Designing a nanobody against TusC

A histidine on a helix, next to a stretch of aliphatic side chains, marks this nanobody's site on the sulfurtransferase complex subunit TusC from Pseudomonadota. The structures and binding effects described here may be reasonable, but all are computed and none is measured.

Target sequence: MSTANTSAVTGSKPGQTAKTTVILFSQPPYDGQSSREAIDVMLSFAAYGQRVQPVFTGNGVFQLVKHQNPAKIGAKSPIKILSAPGLYGIEKVHIDRDSLLARGLTARDIFIDYDEVATSEISTLIHHADQVLIY

Starting nanobody: QVQLAESGGGLVQPGGSLRLSCSASGGFDRIILLGWYRQAPGKQRELVASILFVGGDTTNYADSVKGRFTISRDNVEKRVYLEMNNLKPEDTAVYYCNAVLSGGKYWGQGTQVTVSS

Here is the predicted structure of the unmutated complex.
């Protein structure tokens, strides 16, 4: 029977907390391959019911900087998908406040809506996550 | 599969100093976050200081130790240190290091720090 059967999707019990995966972006934007892989992993984990928490720190914050090159208007970065509404299971982006300050970046430099967080908040997220992946 | 080893605890007079050390067998270069925690008798284990290895070695401290304790990383010796200065009786506890890697979270066995006259 290959038809959709909604009763087969009831594997989760009410009140059960989904596992949390922190995706920690710490590298500058290279050729986009690492970012594409990260997005594919995030979408896969979210499809399996995990809470996915993307966090940008260090040189990773440069992946979120607005593109200033007019010749690339319309080019799509894999990371831009995180700005789309309705990404079920993928939480709002967190950006390390100290990393932005150290690099002279402010909210107007960032193309995505985000929560700015302190190092203590990042440490708490990492300590409590079921899994941490680095890109 | 990673083992953490603490050292440097002991008995010290109020106002004294100690340096704790944490090393990781086979895993130092893969650490994401290392924290020093402490647990006094009858109390919950609490974070003392942490260092985030990714993103430029950002440090964080509990309010009760700011200005007295310093966490640092030595990449040559593959160790994380907690320099504890101006120690007070309320700093008496077992101190644990905790490391988060992609493959899991690991605790050391702890080292006793006793601050007493």
């Amino acid at each position: 029977m290959s038809t959709a059967n909604t009763s087969a999707v009831t594997g989760s019990k009410p009140g059960q907390t989904a596992k949390t995966t922190v995706i920690l972006f710490s590298q500058p934007p290279y050729d986009g391959q690492s970012s594409r892989e990260a997005i594919d992993v995030m979408l896969s984990f979210a499809a399996y019911g995990q809470r996915v928490q993307p966090v940008f720190t260090g040189n990773g914050v440069f992946q979120l900087v607005k593109h200033q090159n007019p010749a690339k208007i319309g080019a799509k970065s894999p990371i831009k998908i995180l700005s789309a509404p309705g990404l079920y299971g993928i939480e709002k982006v967190h950006i390390d406040r100290d990393s932005l300050l150290a690099r002279g970046l402010t909210a107007r430099d960032i193309f995505i809506d985000y929560d700015e967080v302190a190092t203590s908040e990042i440490s708490t997220l990492i300590h409590h996550a079921d899994q941490v992946l680095i890109y | 599969q990673v083992q953490l080893a603490e050292s440097g605890g002991g008995l010290v007079q109020p106002g004294g100093s100690l340096r704790l050390s944490c090393s990781a067998s086979g895993g130092f270069d893969r650490i994401i976050l290392l924290g020093w925690y402490r647990q006094a008798p009858g109390k919950q284990r609490e974070l003392v200081a942490s260092i985030l290895f990714v993103g430029g070695d950002t440090t964080n401290y509990a309010d009760s130790v700011k200005g007295r304790f310093t966490i640092s990383r030595d990449n040559v010796e593959k160790r994380v240190y907690l320099e504890m200065n101006n120690l007070k009786p309320e700093d008496t506890a077992v101190y644990y290091c905790n490391a988060v890697l992609s493959g899991g979270k690991y605790w050391g066995q702890g080292t006793q720090v006793t601050v007493s006259s």

The histidine is target H127, which hydrogen-bonds to binder Y37. Nearby, binder I32 rests against target I126, V132 and I134. Each design below is made from the incumbent, the best design so far, and compared with it.

1. The change L33Y replaces a CDR1 leucine that lies against target helix residues S123 and I126. The design ranks far worse, and the starting nanobody remains the incumbent. No reliable binding pose emerges, so new contacts cannot be read. Tyrosine's long, rigid side chain may not fit where leucine meets the helix.

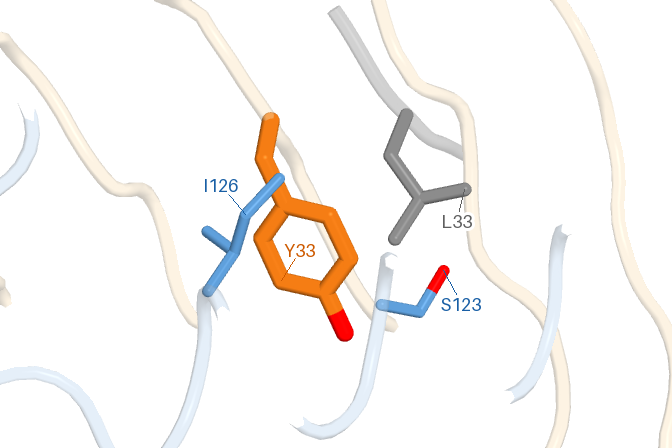
L33Y is shown near target S123 and I126, with the old side chain gray, the new one orange and target residues blue. Only one of the repeated predictions is pictured each time, with dashes for its possible hydrogen bonds; only those that persist from model to model count as bonds in the text.

2. L33R+L52E puts charges in place of that same leucine and a CDR2 leucine that grazes target T57, I122 and I126. This too ranks far worse and is dropped. The nanobody cannot be placed with confidence. Stripping water from charged groups beside isoleucines is probably costly, though neither change is tested alone.

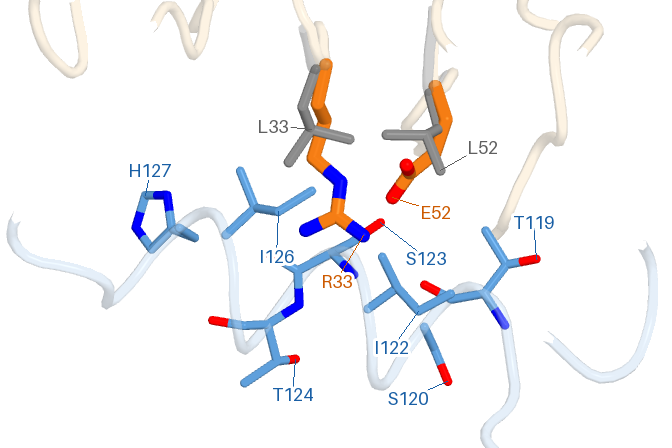
L33R+L52E is overlaid on the incumbent's pose beside target I122, S123 and I126.

3. L33Y+S102T combines the tyrosine facing target S123 and I126 with a change in CDR3, where S102 hydrogen-bonds to the backbone of target V132. The pair ranks far worse, leaving the incumbent in place. Its pose is again uncertain. Since L33Y alone causes a large drop, little can be learned here about S102T.

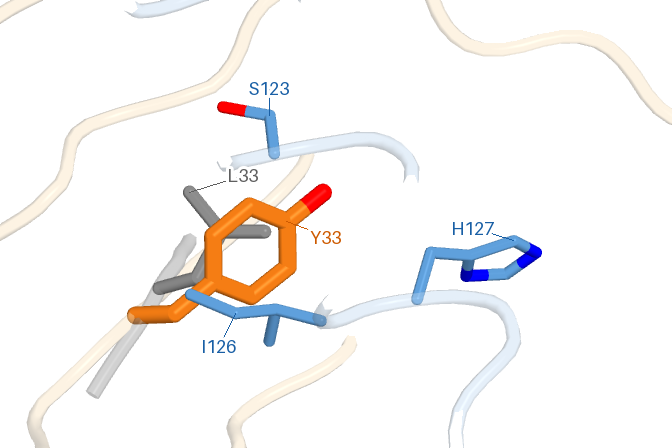
L33Y appears with target S123, I126 and H127.

4. T58D makes an acid of a CDR2 threonine that rests on target T119. The ranking is essentially unchanged, and threonine stays. The aspartate keeps the packing and adds a hydrogen bond to T119, but lies near target D96 and D98, while binder V54 loses contact with target L24. Repulsion between like charges plausibly offsets the new bond.

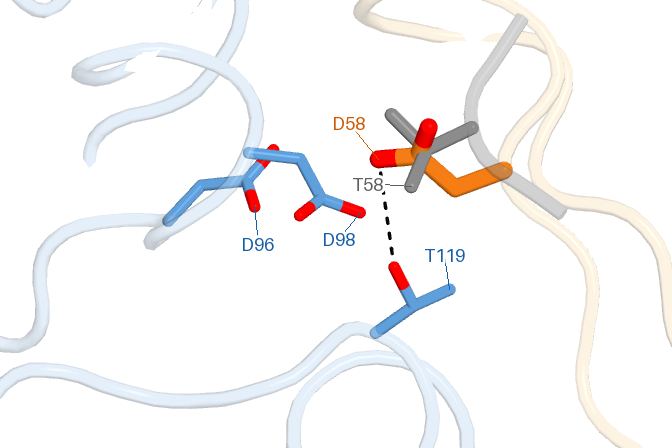
T58D is shown with target D96, D98 and T119.

5. S50T+G55S enlarges two CDR2 residues: S50 brushes target S123, and G55 skims target loop residues S26, T57 and G58. The design ranks far better and becomes the incumbent. Binder T50 still only brushes S123, whereas S55 lightly meets target T57, G58, D96, S99 and T119. Binder L52 settles onto target T119, and V54 leaves target L24. A closer fit of CDR2 may explain the gain, but this pair alone cannot apportion the credit.

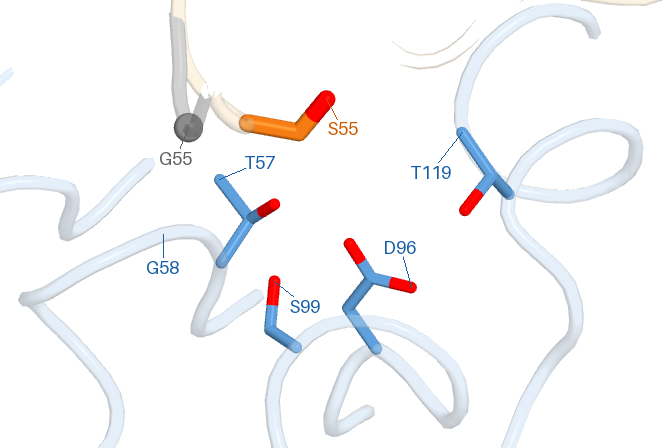
G55S is shown among target T57, G58, D96, S99 and T119.

6. V54A trims a CDR2 valine that now sits against target T57 and I134. It ranks better and is carried forward. The alanine makes only glancing contact with target L24, S26, T57, G58 and I134, while binder framework residue W107 gains packing against target H127. A smaller side chain may let the whole nanobody seat more comfortably, even at the cost of local contact.

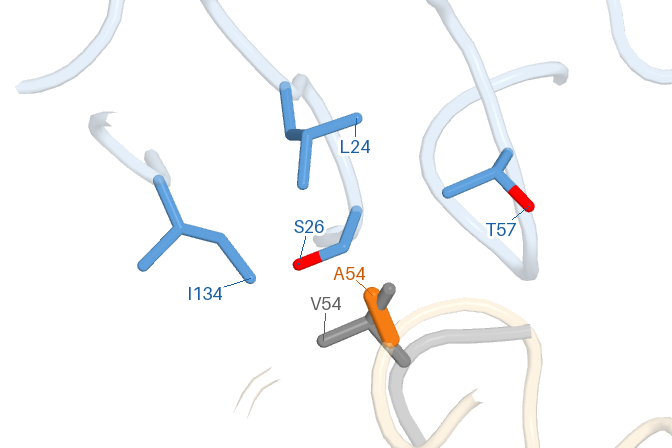
V54A appears beside target L24, S26, T57 and I134.

7. S55G+T58E removes the serine that lightly touches target T57, G58, D96, S99, R103 and T119, and replaces the threonine resting on T119. The result ranks worse, so neither change is kept. Glycine reaches only target T57 and G58. Glutamate lies against target T119 and hydrogen-bonds to S99, but approaches the acidic D96. Binder T50 gains packing and a hydrogen bond with target S123, while binder I32 and L52 lose their packing against target I134 and T119, respectively. Both lost packing and repulsion could contribute.

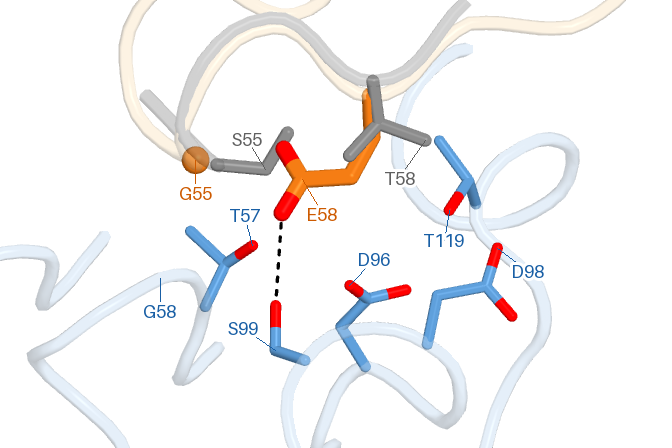
S55G+T58E is shown with target T57, G58, D96, D98, S99 and T119.

8. V100T swaps a methyl group for a hydroxyl on a CDR3 residue that leans on target I126. Ranking better, this design takes over as the incumbent. Threonine keeps that contact and adds target V132, and binder L33 now reaches target H127. The similar branched shape probably preserves the fit while allowing a small adjustment; no hydrogen bond from the new hydroxyl to the target appears.

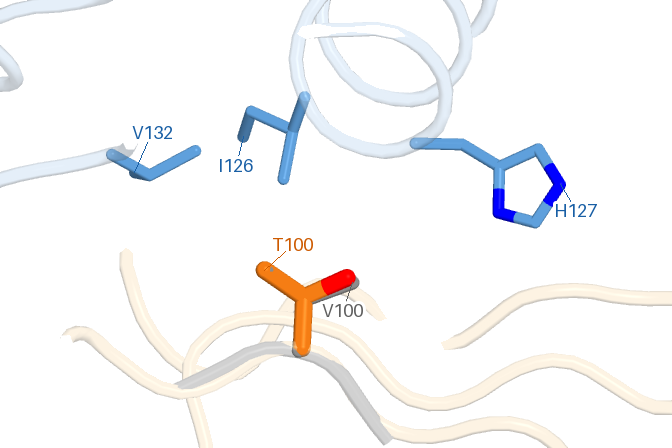
V100T is shown next to target I126, H127 and V132.

9. L52W+T100S enlarges the CDR2 leucine lying on target T119 and shrinks the threonine against target I126 and V132. The combination ranks far worse and is discarded. It yields no dependable pose. Tryptophan could crowd the helix, and serine could give up useful nonpolar contact, but the effects cannot be separated.

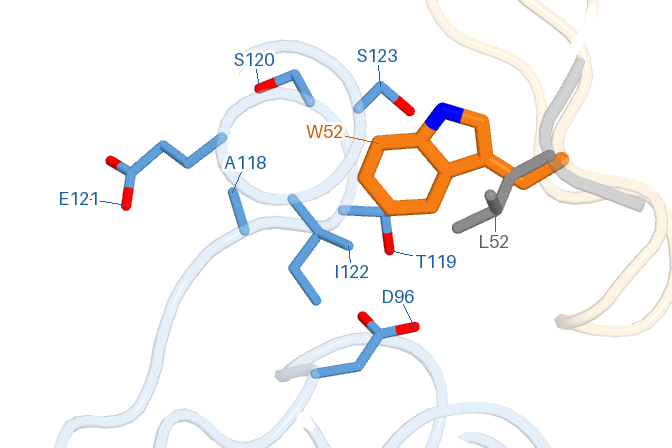
L52W is overlaid on the incumbent's pose near target D96, T119, I122 and S123.

10. T50G removes a CDR2 side chain that only brushes target S123. The design ranks about level with the incumbent, which stays. Glycine has no lasting target contact. Binder L52 gains packing with target I122, and binder T58 and N60 meet target T119 through a hydrogen bond and packing, respectively. Meanwhile, target H127 loses its contact with binder L33 and its hydrogen bond with binder N98. These shifts may roughly cancel.

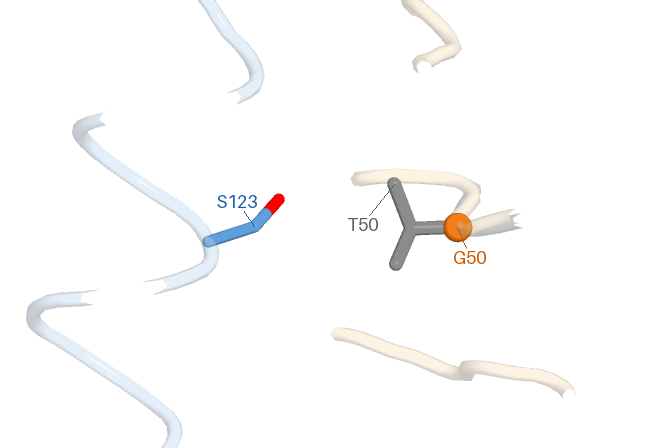
T50G appears with target S123.

11. S55G, by itself, removes the serine that skims the target's T57–G58 loop along with D96, S99, R103 and T119. It ranks worse, and serine is retained. Glycine touches only the loop, and binder L52 slips off target T119, although binder T50 gains packing and a hydrogen bond with target S123. This isolates a benefit of serine, which may come from its light contacts or from making CDR2 less flexible.

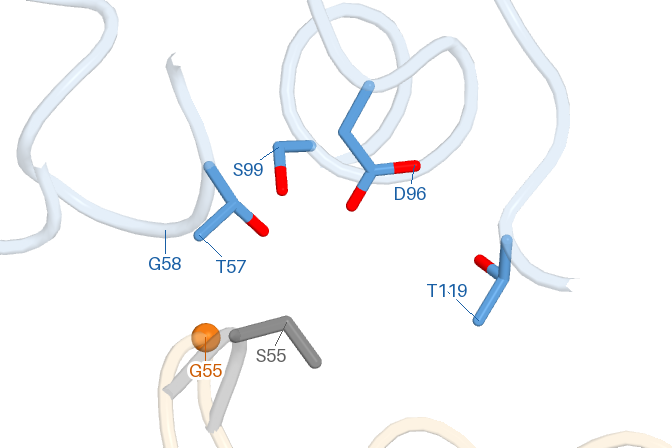
S55G is shown among target T57, G58, D96, S99 and T119.

12. K105S shortens a CDR3 lysine that lies along target H127 and hydrogen-bonds to the backbone of target I126 and A129. The design ranks far worse, so lysine stays. Serine loses those bonds and scarcely reaches H127. At target V132, binder T100 loses its packing and binder S102 trades its hydrogen bond for one between backbones; elsewhere, binder S55 presses closer to target T57. Lysine likely matters because it can carry a positive charge to the carbonyl oxygens at the end of the helix.

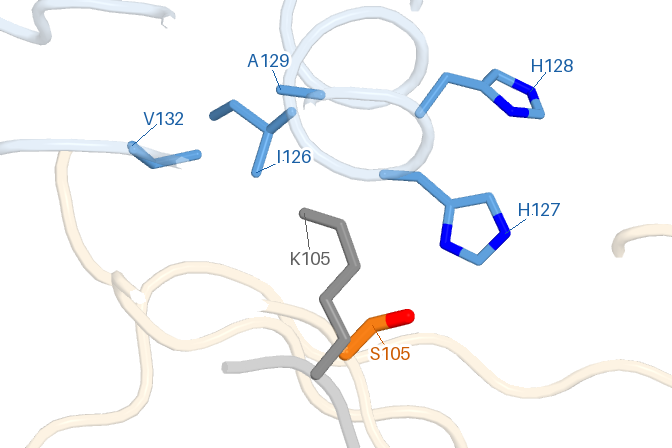
K105S is shown with target I126, H127, H128, A129 and V132.

13. T100L+K105W puts larger nonpolar residues in place of the threonine on target I126 and V132 and the lysine bonded to the backbone of target I126 and A129. The pair ranks far worse and is set aside. No trustworthy pose is found. Tryptophan cannot reproduce lysine's charged tip and leucine may crowd its neighbors, so either change could be responsible.

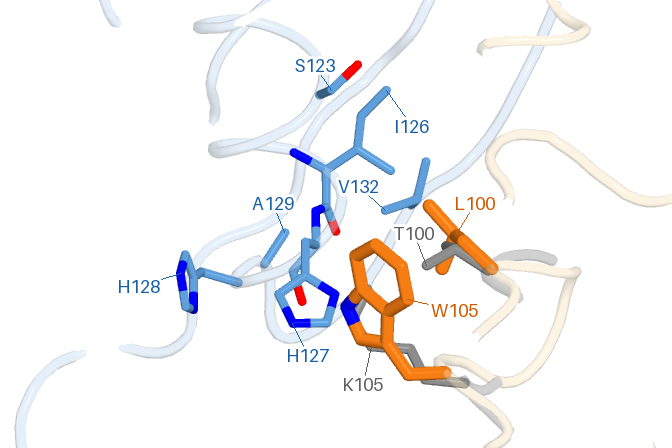
T100L+K105W is overlaid on the incumbent's pose near target I126, H127, A129 and V132.

14. T50S restores the original serine where threonine grazes target S123. The ranking hardly moves, and the incumbent keeps threonine. Serine makes the same faint contact. With glycine also tolerated, this side chain seems to matter little, which points to G55S as the useful change in design 5.

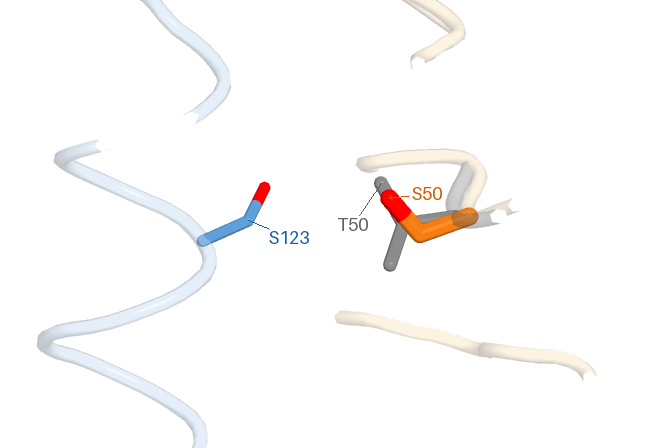
T50S appears beside target S123.

15. S55L introduces a branched hydrocarbon where serine lightly meets target T57, G58, D96, S99, R103 and T119. This ranks far worse and is not adopted. Leucine presses against target T57 and T119, while binder L52 loses its own packing with T119. The polar surroundings probably suit a small hydroxyl better than a bulky nonpolar group, so closer contact need not help.

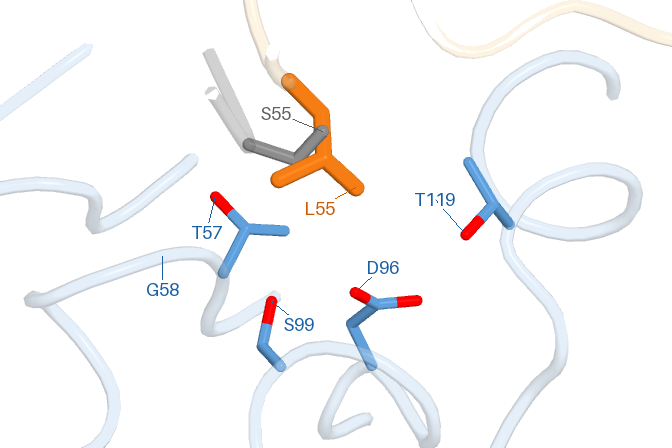
S55L is shown among target T57, G58, D96, S99 and T119.

16. A54L enlarges the CDR2 alanine, which in the incumbent rests on target L24. The design ranks worse, and alanine remains. Leucine meets target I134 instead. Binder I32 and L47 gain packing with target L24 and H127, respectively, and binder S102 moves its hydrogen bond from the backbone of target V132 to that of I134. Binder L52 leaves target T119, and binder N98 loses its bond to target H127. As with valine, the extra bulk seems to shift how the nanobody sits.

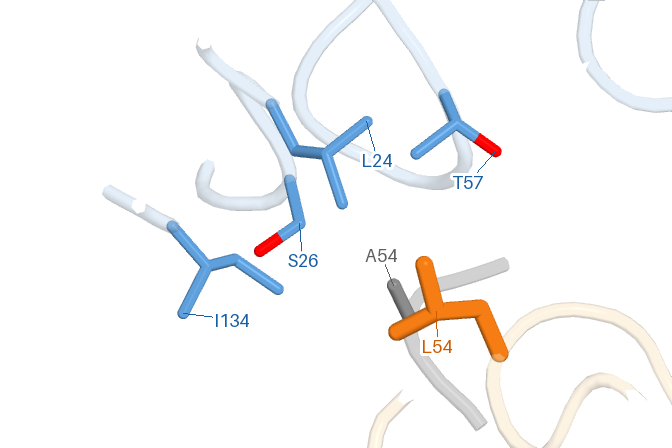
A54L appears with target L24, S26, T57 and I134.

The best design overall is design 8, which carries S50T+V54A+G55S+V100T. It ranks far better than the starting nanobody, and its interface is predicted with confidence.

Final nanobody: QVQLAESGGGLVQPGGSLRLSCSASGGFDRIILLGWYRQAPGKQRELVATILFASGDTTNYADSVKGRFTISRDNVEKRVYLEMNNLKPEDTAVYYCNATLSGGKYWGQGTQVTVSS

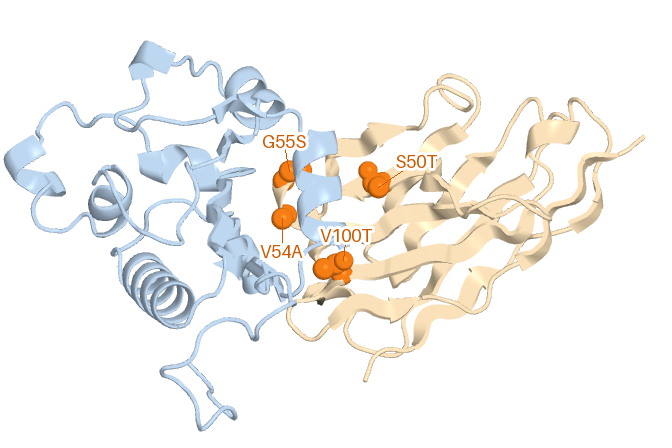
The whole final complex is shown with the target pale blue, the binder pale orange and the side chains that differ from the start as orange spheres.

The predictions favor a binder that covers target I126 and the neighboring strand with modestly sized side chains: aliphatic I32 and L33, and threonine rather than valine at position 100. Around target H127, binder Y37 and N98 supply hydrogen bonds and W107 adds packing, though these positions are not varied. The target backbone is held by binder S102 and by K105, whose long, positively charged side chain appears especially valuable.

In CDR2, the predictions favor alanine at 54 and a small polar serine at 55, with L52 and T58 lying against target T119. Binder position 50 accepts glycine, serine or threonine, and an acid at 58 brings no evident gain near target D96. The changes to avoid are tyrosine at 33, larger hydrophobic residues at 54 or 55, glycine at 55 and loss of the lysine at 105. Charges at 33 and 52, tryptophan at 52, and serine or leucine at 100 are also suspect, although they are tested only in combination.